The target is a phage tail assembly protein from Bacillaceae: MTQLEKTTNNTASTTTESNEKGIVKFNKPFSFDGETFTQVDVSGVENLTGQDLDDAENMLLRVNKPSMVPEMSMTYLFFLASKATGKPQEFFFQLPAKDSLKVKRTVTSFLNAAE

The starting minibinder is: DVIERALDEVEPFLRDYRDGFEEFEREAWPEVSSIVYFFYLRNPEALAAAGLERDPSEFRRRVRAAIRERLERRAA

Here is the predicted structure of the unmutated complex.
């Protein structure tokens, strides 16, 4: 990737552990719609608005998946991931379970990050 | 057919987009595509009859194309 806002070359990727907090790397390549993916970047969740969250809660009712704790709902979280990535929600539901859970945890982390 | 049944379910969302498919795709398709996916999951027998029970992506593509056709006819 040539987006080099951090073009300093951080030789140090050295100390880099989870520097790319929004990037979820898959355990195995995942094929969807004829394309193969090795990761997905859900950092766009940080740019969503309160209207996006309300839309996601309304979606739960529309697909008959109501939840008293939406932030634990796969349906809610993957709708937000869909809005943030431009990928259809089914992308996230069709991921292998381990990778699907990685996405869930990452999205949850962005929503619950300390202010 | 199962595509038409899916269109009927999402029809309320289509009525808001009198300016055609571009506006719909930008503003509503993310939400509508989720509804289409859950319709897929709820209707395994109808999808099997249509040969689509193992291809949710193809179902989604066909519903999207059918939405486009319906909206373009309304805009014409």
């Amino acid at each position: 990737m040539t987006q080099l806002e951090k073009t300093t070359n951080n030789t140090a990727s050295t100390t880099t552990e989870s520097n790319e907090k929004g990037i979820v790397k898959f355990n195995k390549p995942f094929s969807f719609d004829g394309e193969t993916f090795t990761q997905v970047d859900v950092s766009g969740v940080e740019n969503l608005t309160g209207q996006d969250l309300d839309d996601a809660e309304n979606m739960l009712l529309r697909v008959n998946k109501p939840s008293m704790v939406p932030e634990m709902s796969m349906t809610y979280l993957f709708f937000l991931a869909s809005k943030a990535t431009g990928k259809p929600q089914e992308f996230f539901f069709q991921l292998p379970a381990k990778d699907s859970l990685k996405v869930k945890r990452t999205v949850t982390s962005f929503l619950n990050a300390a202010e | 057919d199962v595509i038409e049944r899916a269109l009927d379910e999402v029809e309320p969302f289509l009525r808001d987009y009198r300016d055609g498919f571009e506006e719909f795709e930008r503003e509503a398709w993310p939400e509508v595509s989720s509804i289409v996916y859950f319709f897929y999951l709820r209707n395994p027998e109808a999808l099997a009859a249509a040969g689509l029970e193992r291809d949710p992506s193809e179902f989604r593509r066909r519903v999207r194309a059918a939405i486009r056709e319906r909206l373009e006819r309304r805009a014409a």

All structures and outcomes here are computed predictions rather than measurements, and real binding may differ.

What happens when binder proline 56, in helix 4, is mutated to lysine? The starting design is the first template, meaning the best design so far, and it has no reliable placement on the target. Predicted affinity is lower, and the mutation is dropped. The mutant cannot be placed reliably either, so contacts offer no explanation.

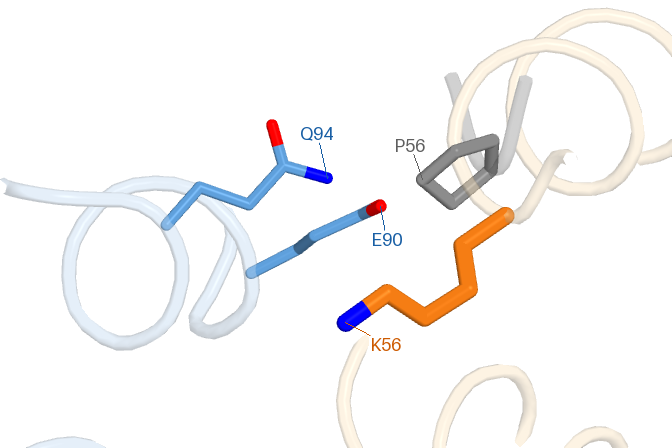
Proline 56 to lysine, with the old side chain gray, the new one orange, and target Glu90 and Gln94 blue. Dashes in these pictures mark polar contacts in a single prediction; the discussion ignores those that don't recur across predictions.

How does the same unplaced template respond to proline 30 to alanine and phenylalanine 38 to histidine in helix 2, plus leucine 47 to isoleucine in helix 3? This mutant has higher predicted affinity and becomes the template. Binder His38 lies against target Val63, Lys65, Thr75 and Phe93 and hydrogen-bonds to target Gln89. Binder Ala30 grazes target Phe79 and Ser82, while Ile47 makes no lasting contact. Removing proline may steady the helix and histidine may anchor it, but their contributions are not separated.

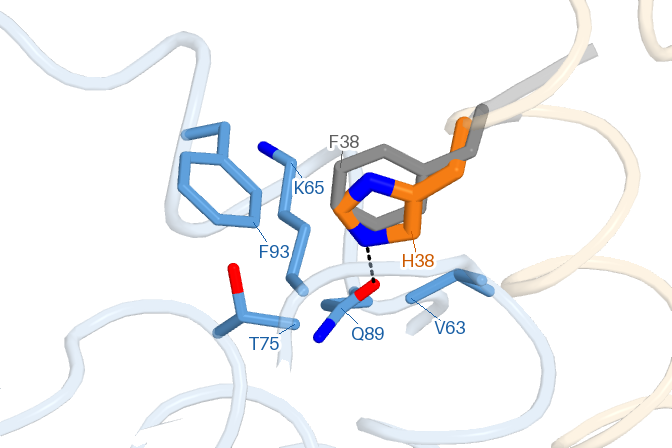
Phenylalanine 38 to histidine, with target Val63, Lys65, Thr75, Gln89 and Phe93.

What does histidine 38 to leucine do at the position bonded to target Gln89? Predicted affinity is far lower, so histidine stays. The binder no longer has a dependable placement. Leucine's side chain cannot hydrogen-bond, which suggests that hydrophobic bulk alone is insufficient here.

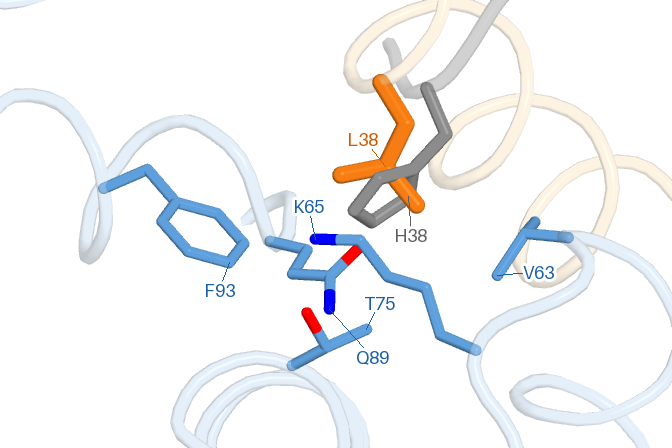
Histidine 38 to leucine, with target Val63, Lys65, Thr75, Gln89 and Phe93.

Binder Phe13, in helix 1, rests on target Arg62. What follows from phenylalanine 13 to isoleucine? Predicted affinity is about the same, and the template stands. Ile13 only brushes that arginine, while binder Glu31 gains a salt bridge to it and is no longer close to target Asp55. These changes may offset each other.

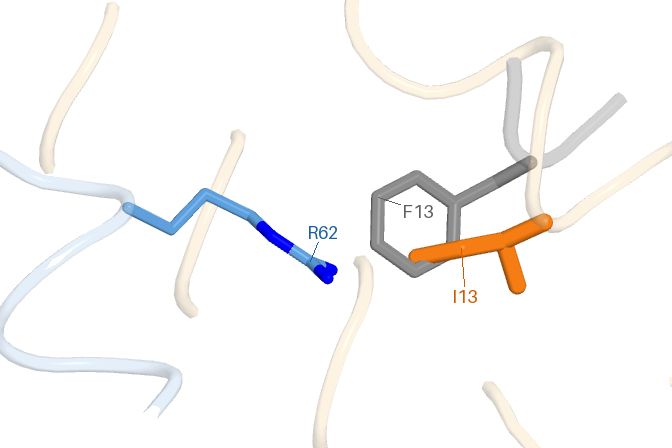
Phenylalanine 13 to isoleucine, with target Arg62.

Binder Asp16, in helix 1, has no stable contact, and Arg42, in helix 2, just reaches target Val63. What about aspartate 16 to arginine with arginine 42 to aspartate? The pair gives higher predicted affinity and is carried forward. Neither new residue consistently touches the target, so contacts leave the gain unexplained.

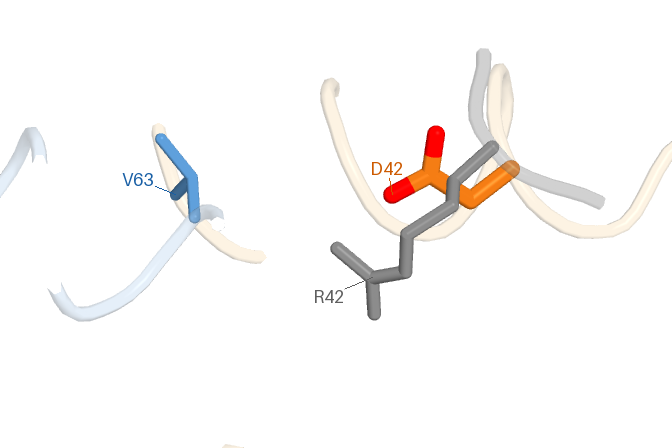
Arginine 42 to aspartate, with target Val63.

Binder Glu31, in helix 2, lies on target Met59 and Phe79, near the negative target Asp55. How does glutamate 31 to methionine fare? Predicted affinity is higher, and Met31 joins the template. It touches all three residues, although binder Ile35 loses contact with target Met59. A flexible, nonpolar chain probably suits this hydrophobic patch while relieving charge repulsion.

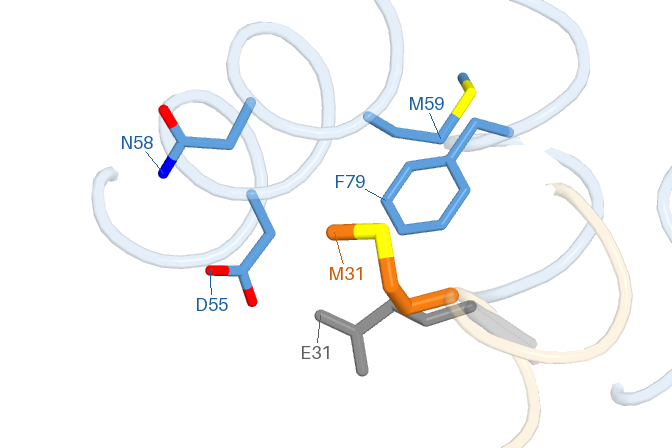
Glutamate 31 to methionine, with target Asp55, Asn58, Met59 and Phe79.

What comes of glutamate 11 to aspartate in helix 1 and aspartate 19 to glycine in a loop, both binder positions without stable contacts? Predicted affinity is essentially unchanged, and neither is kept. The new residues do not engage the target either.

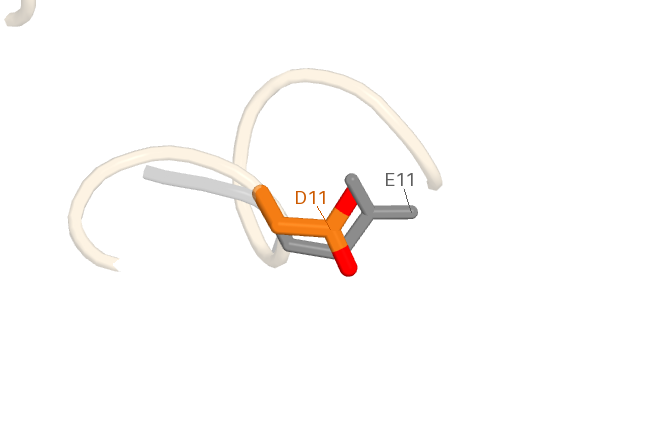
Glutamate 11 to aspartate, with no target residue near enough to draw.

Binder Val2, in helix 1, and Phe24 and Val36, in helix 2, also lack stable contacts. What is the effect of valine 2 to isoleucine, phenylalanine 24 to leucine and valine 36 to isoleucine? Higher predicted affinity makes this mutant the template. None of the three gains a lasting contact, and binder Met31 stops touching target Asp55. The interface does not explain the gain, though better packing within the binder might.

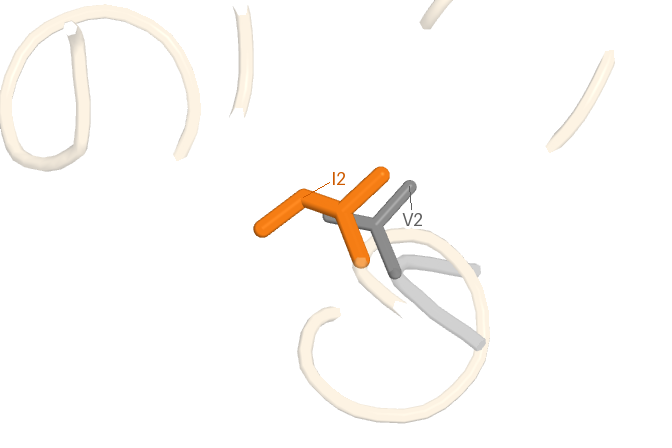
Valine 2 to isoleucine, with no target residue near enough to draw.

Binder Met31 now covers target Met59 and Phe79, while His38 meets target Val63, Lys65, Gln89 and Phe93. How do methionine 31 to asparagine and histidine 38 to tyrosine compare? Predicted affinity is lower, and both are discarded. Asn31 adds a hydrogen bond to target Asp55, and Tyr38 bonds to target Thr75 but loses target Gln89 and Phe93. The new polar contacts apparently fail to repay what is lost, though either mutation could be responsible.

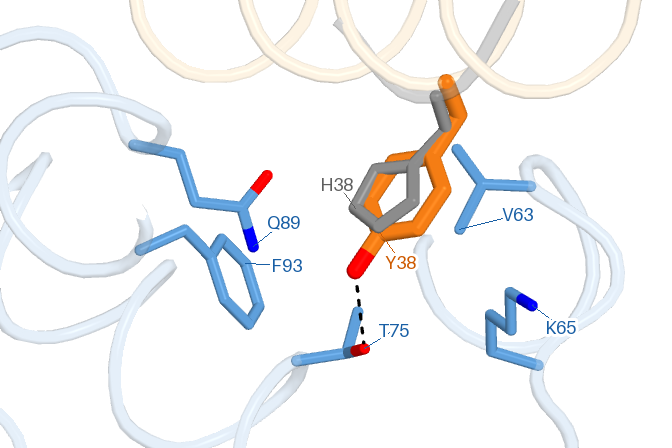
Histidine 38 to tyrosine, with target Val63, Lys65, Thr75, Gln89 and Phe93.

Binder Ala30 sits against target Phe79 and Lys83, and Pro56 against target Glu90. Binder Arg60, in helix 4, lies on target Phe32 and Pro88 and forms salt bridges with target Asp33 and Glu90. What results from alanine 30 to asparagine, proline 56 to arginine and arginine 60 to histidine? The mutant has much lower predicted affinity and is set aside. Asn30 bonds to target Ser82 and Arg56 pairs with target Glu90, but His60 offers hydrogen bonds in place of salt bridges. Binder Ser57 and Arg61 also lose their polar links, so disruption of the helix 4 network is a plausible cause.

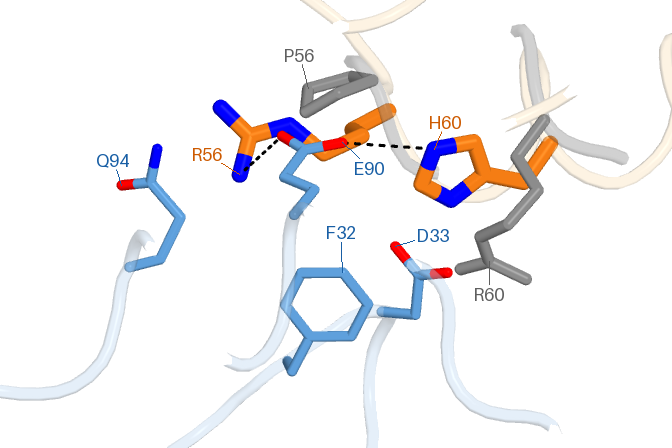
Arginine 60 to histidine and proline 56 to arginine, with the old binder overlaid on the new pose beside target Phe32, Asp33, Glu90 and Gln94.

Binder Tyr37 rests on target Glu90 and Phe93, and Arg61 forms a salt bridge with target Asp33. What if tyrosine 37 to arginine and arginine 61 to tyrosine accompany alanine 30 to tyrosine, beside target Phe79? Predicted affinity is far lower, leaving the template unchanged. Arg37 keeps the same partners, Tyr30 adds target Ser82, and Tyr61 hydrogen-bonds to target Asp33. The lost charge pair or crowding at position 30 may contribute.

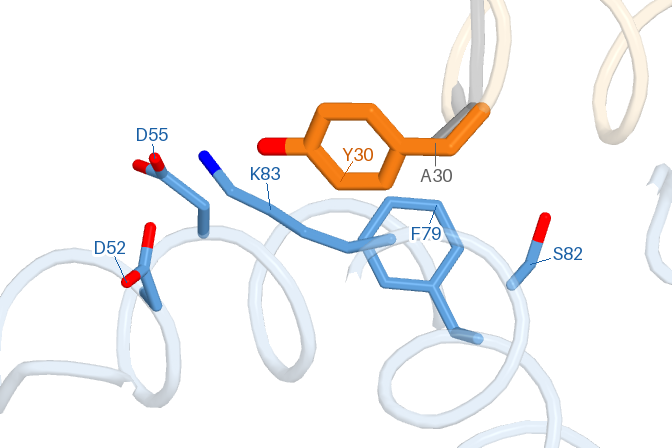
Alanine 30 to tyrosine, with target Asp52, Asp55, Phe79, Ser82 and Lys83.

Binder Ile35 leans on target Arg62, and Ser57 bonds to target Glu90 through both backbone and side chain. How do isoleucine 35 to serine and serine 57 to aspartate fare alongside methionine 31 to asparagine on the hydrophobic patch? Together they give much lower predicted affinity and are rejected. Asn31 and Ser35 hydrogen-bond to target Arg62, but position 31 loses target Met59. Asp57 bonds to the backbone of target Asp33 while sitting near target Glu90. Reduced nonpolar packing and charge repulsion are both likely costs.

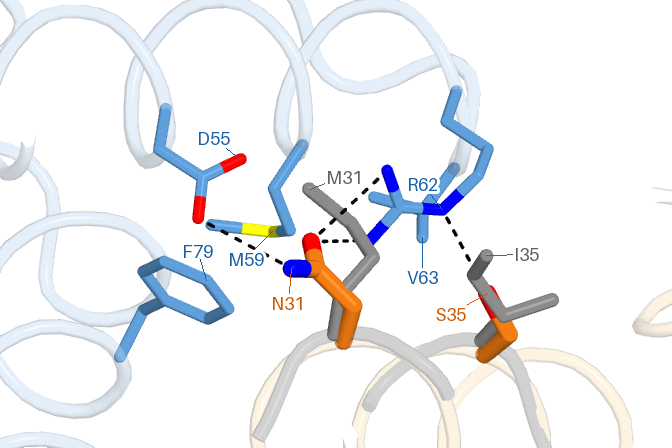
Methionine 31 to asparagine and isoleucine 35 to serine, with target Asp55, Met59, Arg62, Val63 and Phe79.

Binder Glu9 skims target Arg62, which binder Phe13 also contacts. What about glutamate 9 to tryptophan and phenylalanine 13 to tryptophan, with methionine 31 to serine over target Met59 and Phe79? Predicted affinity is far lower, and none is retained. Both tryptophans lie against the arginine, but Ser31 reaches only target Phe79. The added rings seemingly cannot compensate for poorer coverage of the patch, and may themselves fit badly.

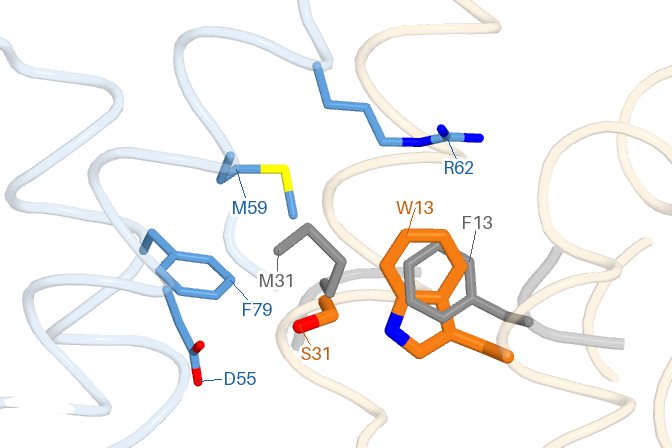
Methionine 31 to serine and phenylalanine 13 to tryptophan, with target Asp55, Met59, Arg62 and Phe79.

What happens with methionine 31 to valine on that patch and serine 57 to valine beside target Glu90? The template stays, because predicted affinity is lower. The binder shifts, with Val31 still on target Met59 and Phe79 and Val57 against target Asp33. Losing the serine's hydrogen bonds may matter, as may the shorter reach at position 31.

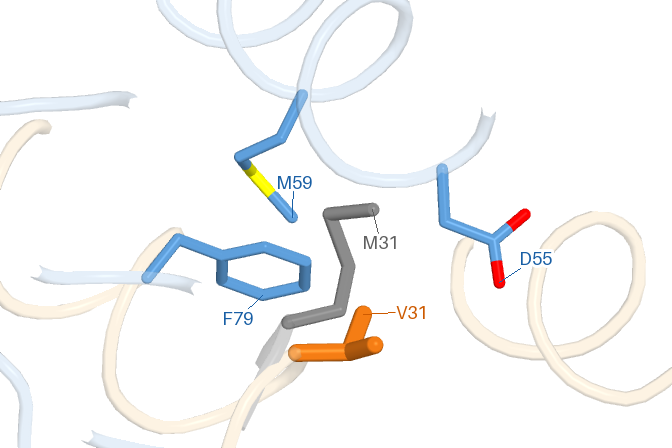
Methionine 31 to valine, with target Asp55, Met59 and Phe79.

Binder Ser34, in helix 2, nestles among target Met59, Phe79 and Gln89, hydrogen-bonding to the glutamine. What does serine 34 to proline do, together with phenylalanine 13 to glutamine at target Arg62? Predicted affinity is much lower, and both are dropped. Gln13 bonds to the arginine, while Pro34 keeps the serine's neighbors without its hydrogen bond. Proline may also distort the helix, since binder Ala30 and Met31 each lose packing.

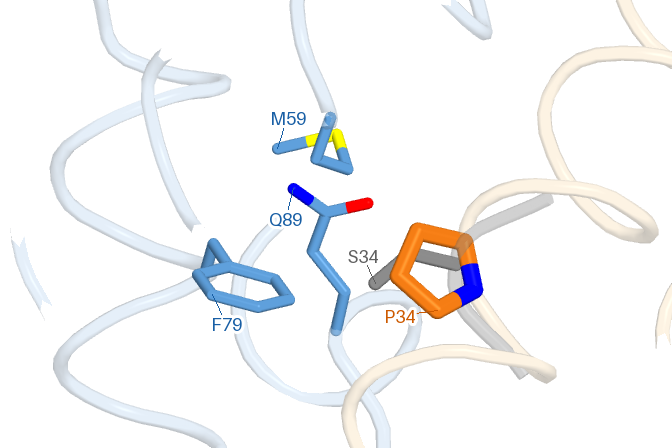
Serine 34 to proline, with target Met59, Phe79 and Gln89.

How does serine 34 to glutamine, at target Gln89, fare with phenylalanine 13 to glutamine and proline 56 to histidine, at target Arg62 and Glu90 respectively? This mutant's predicted affinity is far lower, and it is not adopted. It has no trustworthy placement from which to read contacts. Glutamine may be too large for position 34, but that mutation is not isolated.

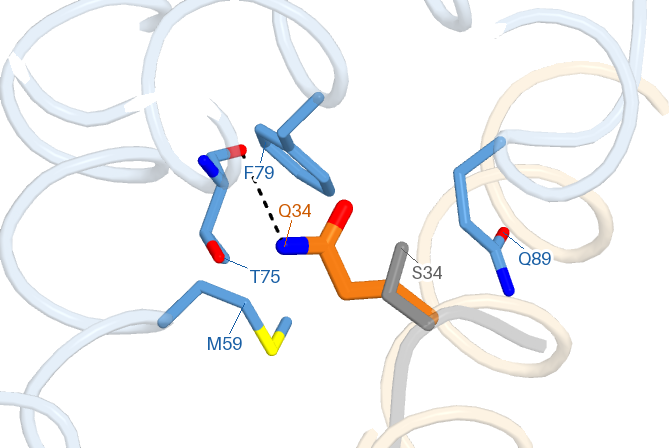
Serine 34 to glutamine, with target Met59, Thr75, Phe79 and Gln89.

The best design overall carries Ile2, Arg16, Leu24, Ala30, Met31, Ile36, His38, Asp42 and Ile47. It has a confidently modelled interface and far higher predicted affinity than the start: DIIERALDEVEPFLRRYRDGFEELEREAWAMVSSIIYHFYLDNPEAIAAAGLERDPSEFRRRVRAAIRERLERRAA

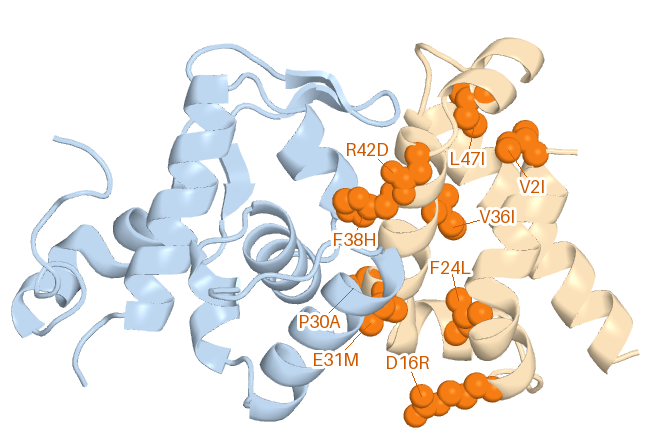
The final complex, with the target pale blue, the binder pale orange, and side chains that differ from the start as orange spheres.

Against this target, the predictions favor an interface carried by binder helices 2 and 4. The clearest evidence, from single mutations, supports a long nonpolar methionine at 31 over target Met59 and Phe79, and a histidine at 38 that both packs and bonds to target Gln89. Combined mutations suggest keeping Ala30 small, Ser34 small and able to hydrogen-bond, Ile35 hydrophobic against target Arg62, and Tyr37 aromatic against target Phe93. Binder Phe13 adds packing from helix 1, though isoleucine is tolerated.

On helix 4, the predictions favor Pro56 and a hydrogen-bonding Ser57 at target Glu90, with positive Arg60 and Arg61 facing the acidic patch of target Asp33 and Glu90. They disfavor negative charge near target Asp55 or Glu90, leucine at binder position 38, and combinations that put short polar residues at 31 or proline or bulky residues at 30 and 34.